Interviewer: What surface does this minibinder cover?

Designer: It lies across a patch of helix, strand and loop on a dinitrogenase iron-molybdenum cofactor biosynthesis domain-containing protein from Nautiliaceae, where hydrophobic side chains sit beside acidic ones. All structures and effects on binding here come from computation rather than experiment.

Interviewer: The target sequence is: MKIVITSNGEFIGSKFCPHFEECKYLIVYDTKTKLYGARKSPSFNTKNILTLTKFLKQIYIKNIITGKKINDKFFKVFIPTKKDITVEEAIIDFLESYNF

The 85-residue binder, our first parent sequence, is: GDEEQRAKLIAALEEIRRNGKDSKRFQIYADLWLQRAGRPDGSPSNMSKAEKKRLRKVLTAFVADAKKKGKSSSKAEEVIREVLN

The predicted pose of the binder on its target:
Amino acid sequence: MKIVITSNGEFIGSKFCPHFEECKYLIVYDTKTKLYGARKSPSFNTKNILTLTKFLKQIYIKNIITGKKINDKFFKVFIPTKKDITVEEAIIDFLESYNF
Amino acid sequence: GDEEQRAKLIAALEEIRRNGKDSKRFQIYADLWLQRAGRPDGSPSNMSKAEKKRLRKVLTAFVADAKKKGKSSSKAEEVIREVLN
């Protein structure tokens, strides 16, 4: 299963970014292979939420770790209770809630 | 230097892989942090305060688990003491 984490930087030690469409980076983590990749968010410059939701639908990523609900039934959003955390912490918190 | 510190970090993470193999949690930690350490900027000197704080927490949890199970954690302890202090 692939998940996306909104981030301020391009690695698992970067700060989690709770601001969905405003984040600079998307971290894509694959729970099967345990590998991650990073890319610049397509919505960083425009802050347009539809730009980001359209992109995530195009790559079929339904599970999102970010700081707010997304008004779209396609997505299943996990919102960490603490926002001052790293991407790695957010991933672990998600996996524990999923009983992984 | 930087390469020595990175080598120590990699050795500590490989120690987690070997001596934490019965824990999915420690295997995920090791896999994620080995990928981070393998980047061109993967030396601890290039890590932020937030990264170092999280890495220290991960290594400390491993050391506690390894000591409880009678497994070696000396490489993780070295990194905590000498690299992430």

What happens with L to Q at position 32?

Designer: L32, in the binder's second helix, rests against the target's I12, Y29 and Y36. Predicted affinity falls sharply. The mutant has no reliable placement on the target, probably because a polar amide suits this hydrophobic patch poorly.

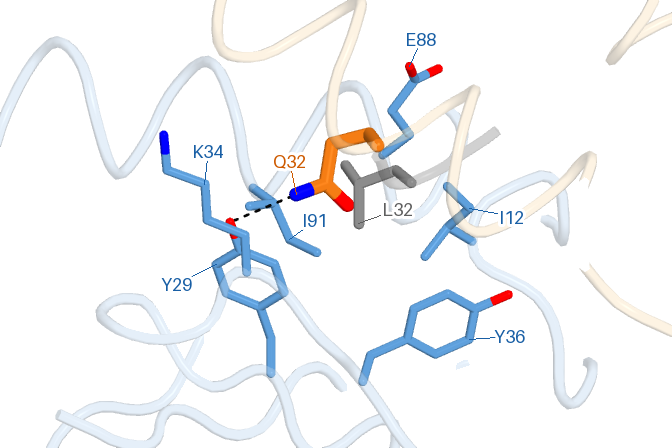
L to Q at position 32 near target I12, Y29 and Y36, with the old side chain gray, the new one orange and target residues blue. Throughout, dashed lines are the polar contacts of just the one model drawn; the discussion ignores those that don't recur across predictions.

Interviewer: And R to Y at position 36?

Designer: The binder's R36, a turn further along, touches target F11. The edit is predicted to be very damaging. No dependable complex emerges to explain why, though a rigid ring may not fit where flexible arginine does.

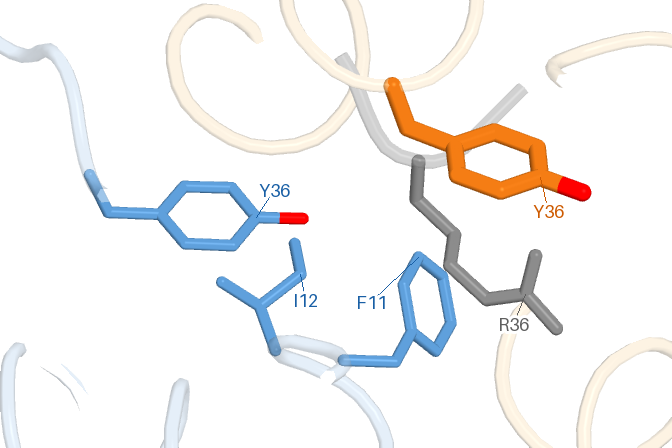
R to Y at binder position 36, with target F11, I12 and Y36.

Interviewer: What about I to E at position 28?

Designer: I28, also in the second helix, contacts target K34 and I92. Glutamate is expected to hurt badly. The binding arrangement becomes uncertain, and the likely cost is putting a charge against the nonpolar I92.

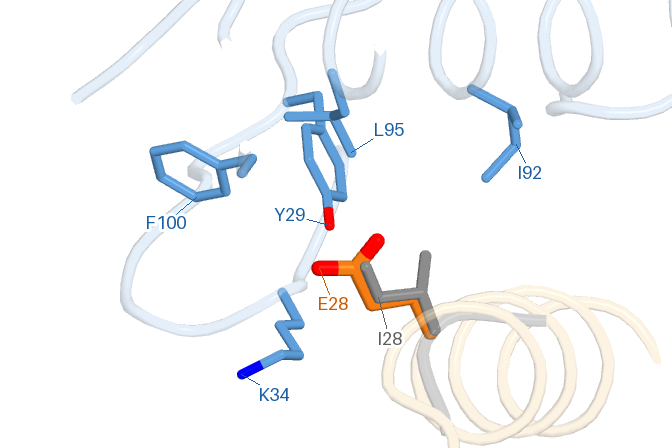
I to E at position 28, laid onto the parent's pose, with target K34, I92 and L95.

Interviewer: How does R to T at position 54 fare?

Designer: From the binder's third helix, R54 lies along target T86, E88 and E89, forming a salt bridge with E88. The edit is predicted to weaken binding greatly. The mutant cannot be placed with confidence, presumably because threonine lacks both the reach and the charge.

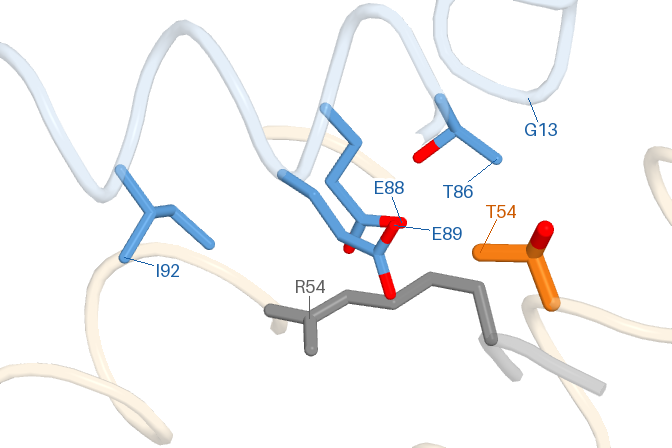
R to T at position 54, with target T86, E88 and E89.

Interviewer: What does Y to F at position 29 do?

Designer: The binder's Y29 sits in the second helix against target E88 and I92. Predicted affinity rises substantially, and this mutant becomes the parent sequence. F29 still touches E88, while binder R25 gains a salt bridge to target D93 and packing against E96, and binder L32 reaches target I91. Removing the hydroxyl may let the helix settle more snugly.

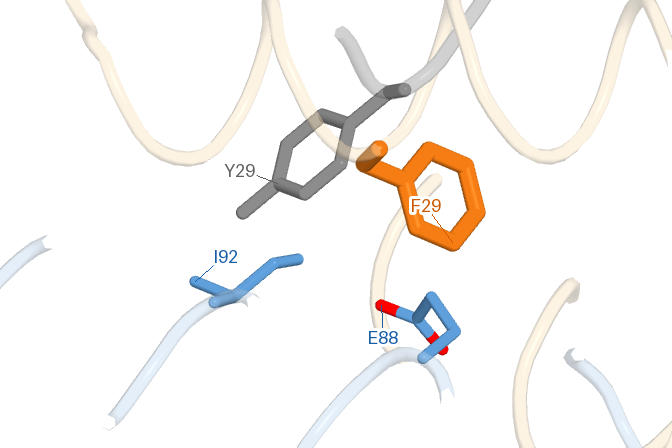
Y to F at binder position 29, with target E88 and I92.

Interviewer: On that parent, what about R to K at position 54?

Designer: R54 now forms salt bridges with target E88 and E89 and still touches T86. Lysine is predicted to be highly damaging, leaving no trustworthy bound structure. Positive charge alone seems insufficient here. Arginine's broad guanidinium group may be needed to engage the neighbouring glutamates together.

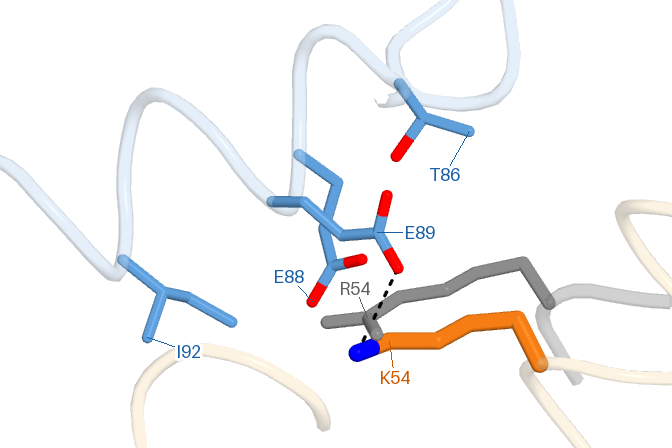
R to K at position 54, with target T86, E88 and E89.

Interviewer: And R to P at position 25?

Designer: R25, in the binder's second helix, leans on target I92 and E96 and pairs its charge with D93 and E96. Predicted affinity drops steeply, and the binder's position becomes unclear. Proline cannot make those salt bridges and may also distort the helix.

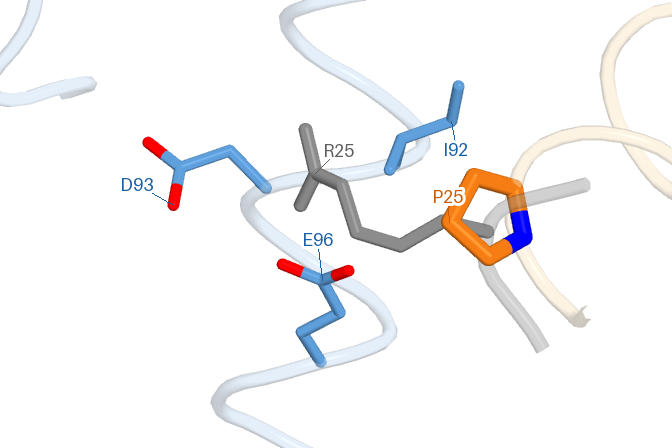
R to P at position 25, with target I92, D93 and E96.

Interviewer: What follows from W to F at position 33?

Designer: W33, in the same helix, covers target I12, G13 and E88 and donates a hydrogen bond to E88. The edit is expected to hurt a great deal. F33 still touches I12 and E88 but loses G13 and the hydrogen bond, although binder E51 picks up target F11. Both the indole's size and its NH probably matter.

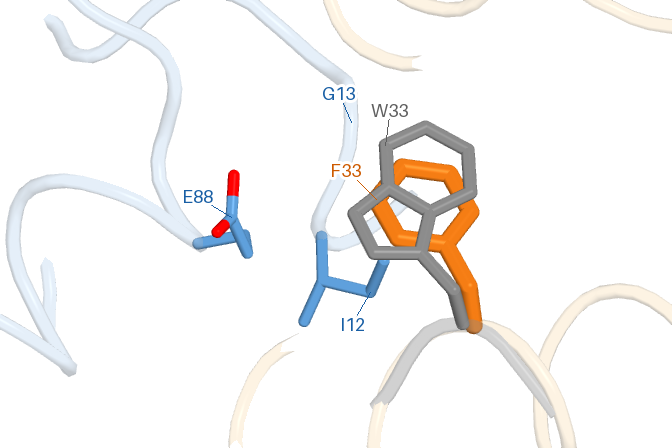
W to F at position 33, with target I12, G13 and E88.

Interviewer: How about R to M at position 25?

Designer: This replaces the arginine that touches target I92 and bridges to D93 and E96. It is predicted to weaken binding severely. Methionine keeps only the I92 contact, which suggests that nonpolar packing cannot stand in for the charge pairing.

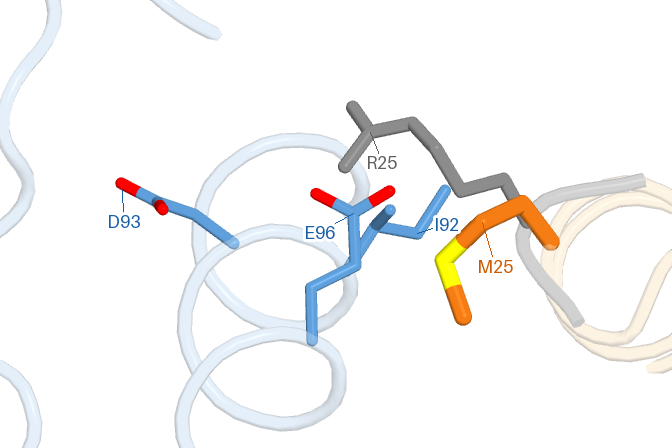
R to M at position 25, with target I92, D93 and E96.

Interviewer: What happens with L to V at position 32?

Designer: In this parent, L32 nestles among target I12, Y29, E88 and I91. Valine is predicted to be very damaging, with no convincing docked arrangement. Though hydrophobic, it is probably too short for the site, and its beta branching is less suited to a helix.

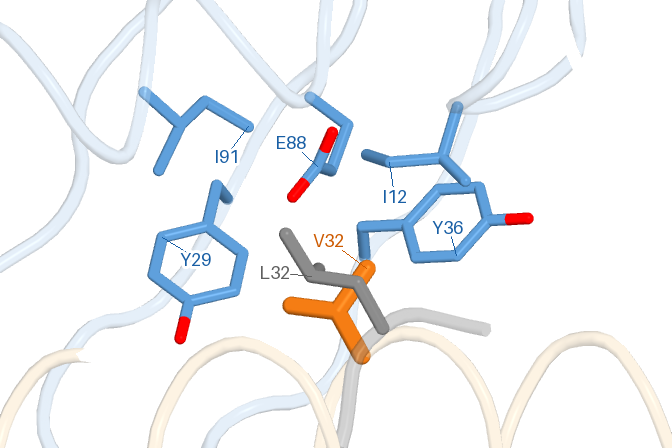
L to V at position 32, with target I12, Y29, E88 and I91.

Interviewer: And L to M at position 32?

Designer: The leucine starts with those same contacts. Predicted affinity falls, so leucine stays. Methionine keeps them and adds target I92, while binder A50 meets target K15 and binder K57 forms a salt bridge with target E89. The contacts don't explain the loss, though holding a more flexible side chain in place may carry a cost.

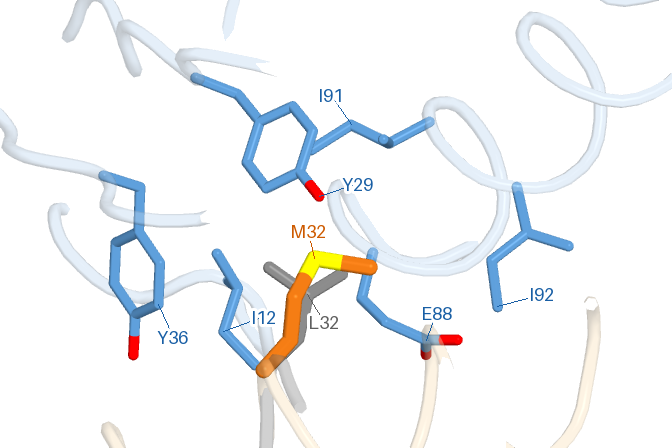
L to M at position 32, with target I12, Y29, I91 and I92.

Interviewer: What about R to Q at position 39?

Designer: R39 lies in the loop after the binder's second helix, touching target F11 in this parent. The edit is predicted to be advantageous and joins F29 in the parent sequence. Glutamine keeps the F11 contact and adds a hydrogen bond to target Y36, a plausible source of the gain.

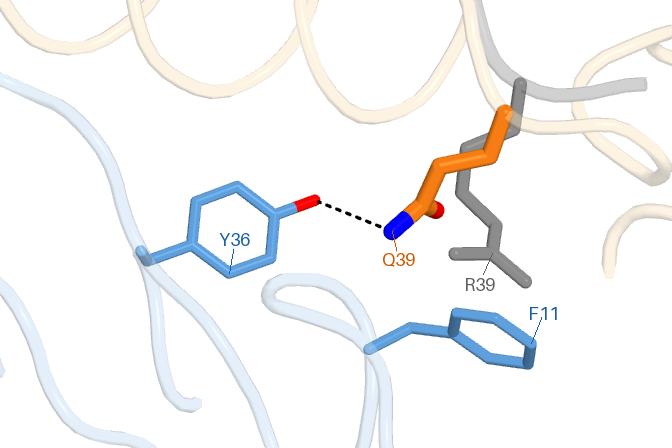
R to Q at position 39, with target F11 and Y36.

Interviewer: With Q39 in place, what does R to T at position 54 do?

Designer: R54 still lies against target T86 and pairs with E88 and E89. Threonine is again expected to hurt badly, and no reliable complex results. The edits carried forward apparently cannot make up for losing this arginine.

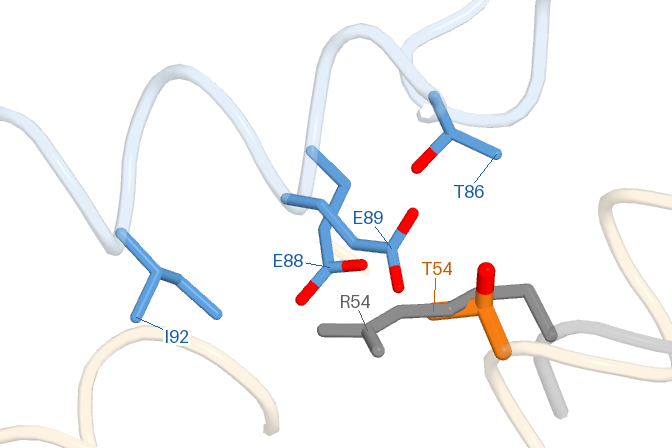
R to T at position 54, with target T86, E88, E89 and I92.

Interviewer: And R to V at position 25?

Designer: R25 retains its contact with target I92 and its salt bridges to D93 and E96. Predicted affinity falls a long way, with the bound arrangement left uncertain. Valine, like proline and methionine, has no charge to offer those acids, which is the likeliest common cause.

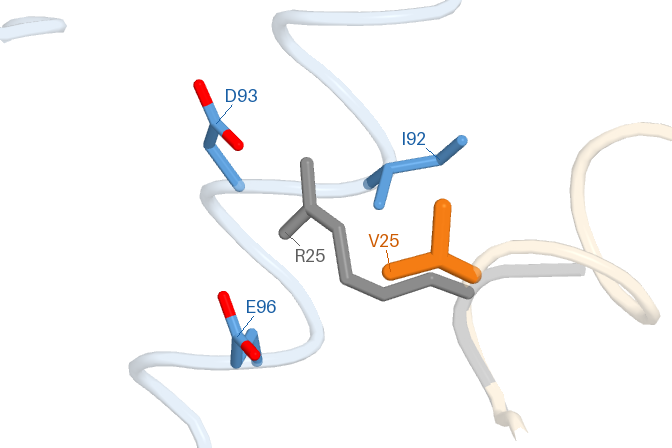
R to V at position 25, laid onto the parent's pose, with target I92, D93 and E96.

Interviewer: How does A to M at position 50 fare?

Designer: A50, in the binder's third helix, has no consistent contact with the target. Methionine is predicted to strengthen binding and is carried into the parent sequence. It reaches target K15, I85 and T86, while binder Q35 loses its hydrogen bond to the backbone of target K34. The added packing seems to outweigh that loss.

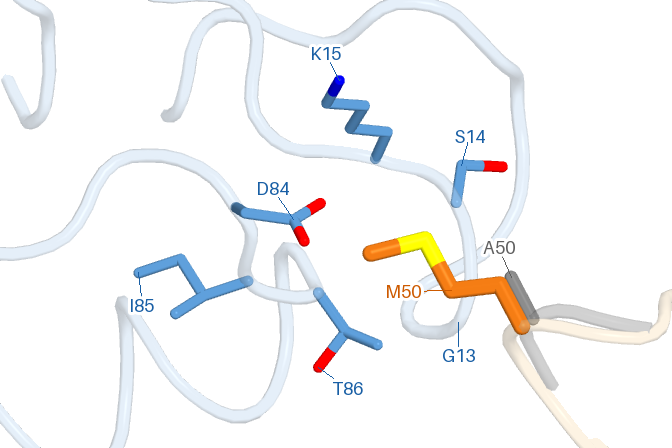
A to M at position 50, with target K15, I85 and T86.

Interviewer: What about M to E at position 50?

Designer: This replaces the methionine spanning target K15, I85 and T86. The edit is predicted to be damaging. Glutamate makes a salt bridge with K15, and the backbone of binder L32 gains a hydrogen bond to target Y36, but the I85 and T86 contacts disappear. Broad packing appears to be worth more here than a charge pair.

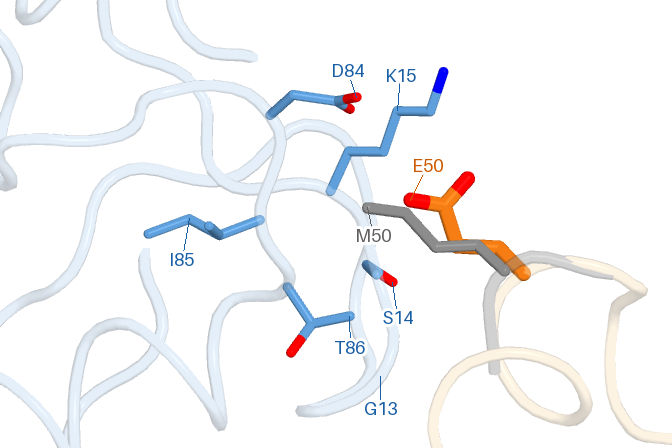
M to E at position 50, with target K15, I85 and T86.

Interviewer: And W to Q at position 33?

Designer: W33 still covers target I12 and G13 and hydrogen-bonds to E88. Predicted affinity falls. Glutamine only grazes I12 and E88, although binder F29 gains contact with target I92 and binder M50 with target D84. Taken with the phenylalanine mutant, this suggests the site prefers a large ring and a hydrogen-bond donor in the same side chain.

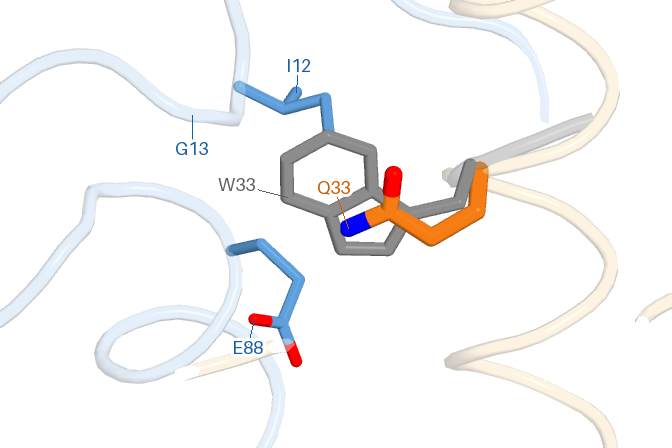
W to Q at position 33, with target I12, G13 and E88.

Interviewer: Which design comes out best overall?

Designer: The one combining Y to F at position 29, R to Q at position 39 and A to M at position 50, which is predicted to bind far better than the start. Its sequence is: GDEEQRAKLIAALEEIRRNGKDSKRFQIFADLWLQRAGQPDGSPSNMSKMEKKRLRKVLTAFVADAKKKGKSSSKAEEVIREVLN

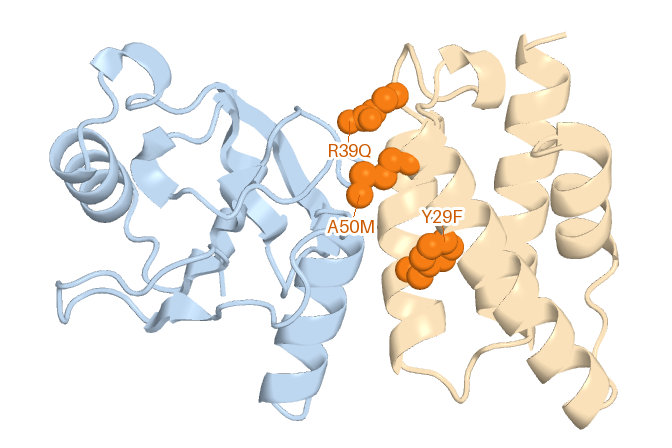
The whole final complex, with the target pale blue, the binder pale orange and the side chains that differ from the start as orange spheres.

Interviewer: So what does this target want from a binder?

Designer: The predictions favor a closely fitted hydrophobic centre on the binder's second helix. That means leucine at 32 against target I12, Y29, Y36 and I91, isoleucine at 28 against target I92, L95 and F100, and phenylalanine rather than tyrosine at 29. Tryptophan at 33 supplies both a broad ring and a hydrogen bond to target E88.

Around that centre, they favor arginines facing the target's acids, with binder R25 at D93 and E96 and binder R54 at E88 and E89. They also favor arginine at 36 beside target F11, glutamine at 39 bonding to target Y36, and methionine at 50 across target K15, I85 and T86.

The predictions argue against polar or charged replacements in the hydrophobic centre, against removing the arginines at 25 and 54, and against trading the packing at 50 for a salt bridge. Even conservative swaps, such as lysine at 54, valine or methionine at 32 and phenylalanine at 33, are expected to weaken binding.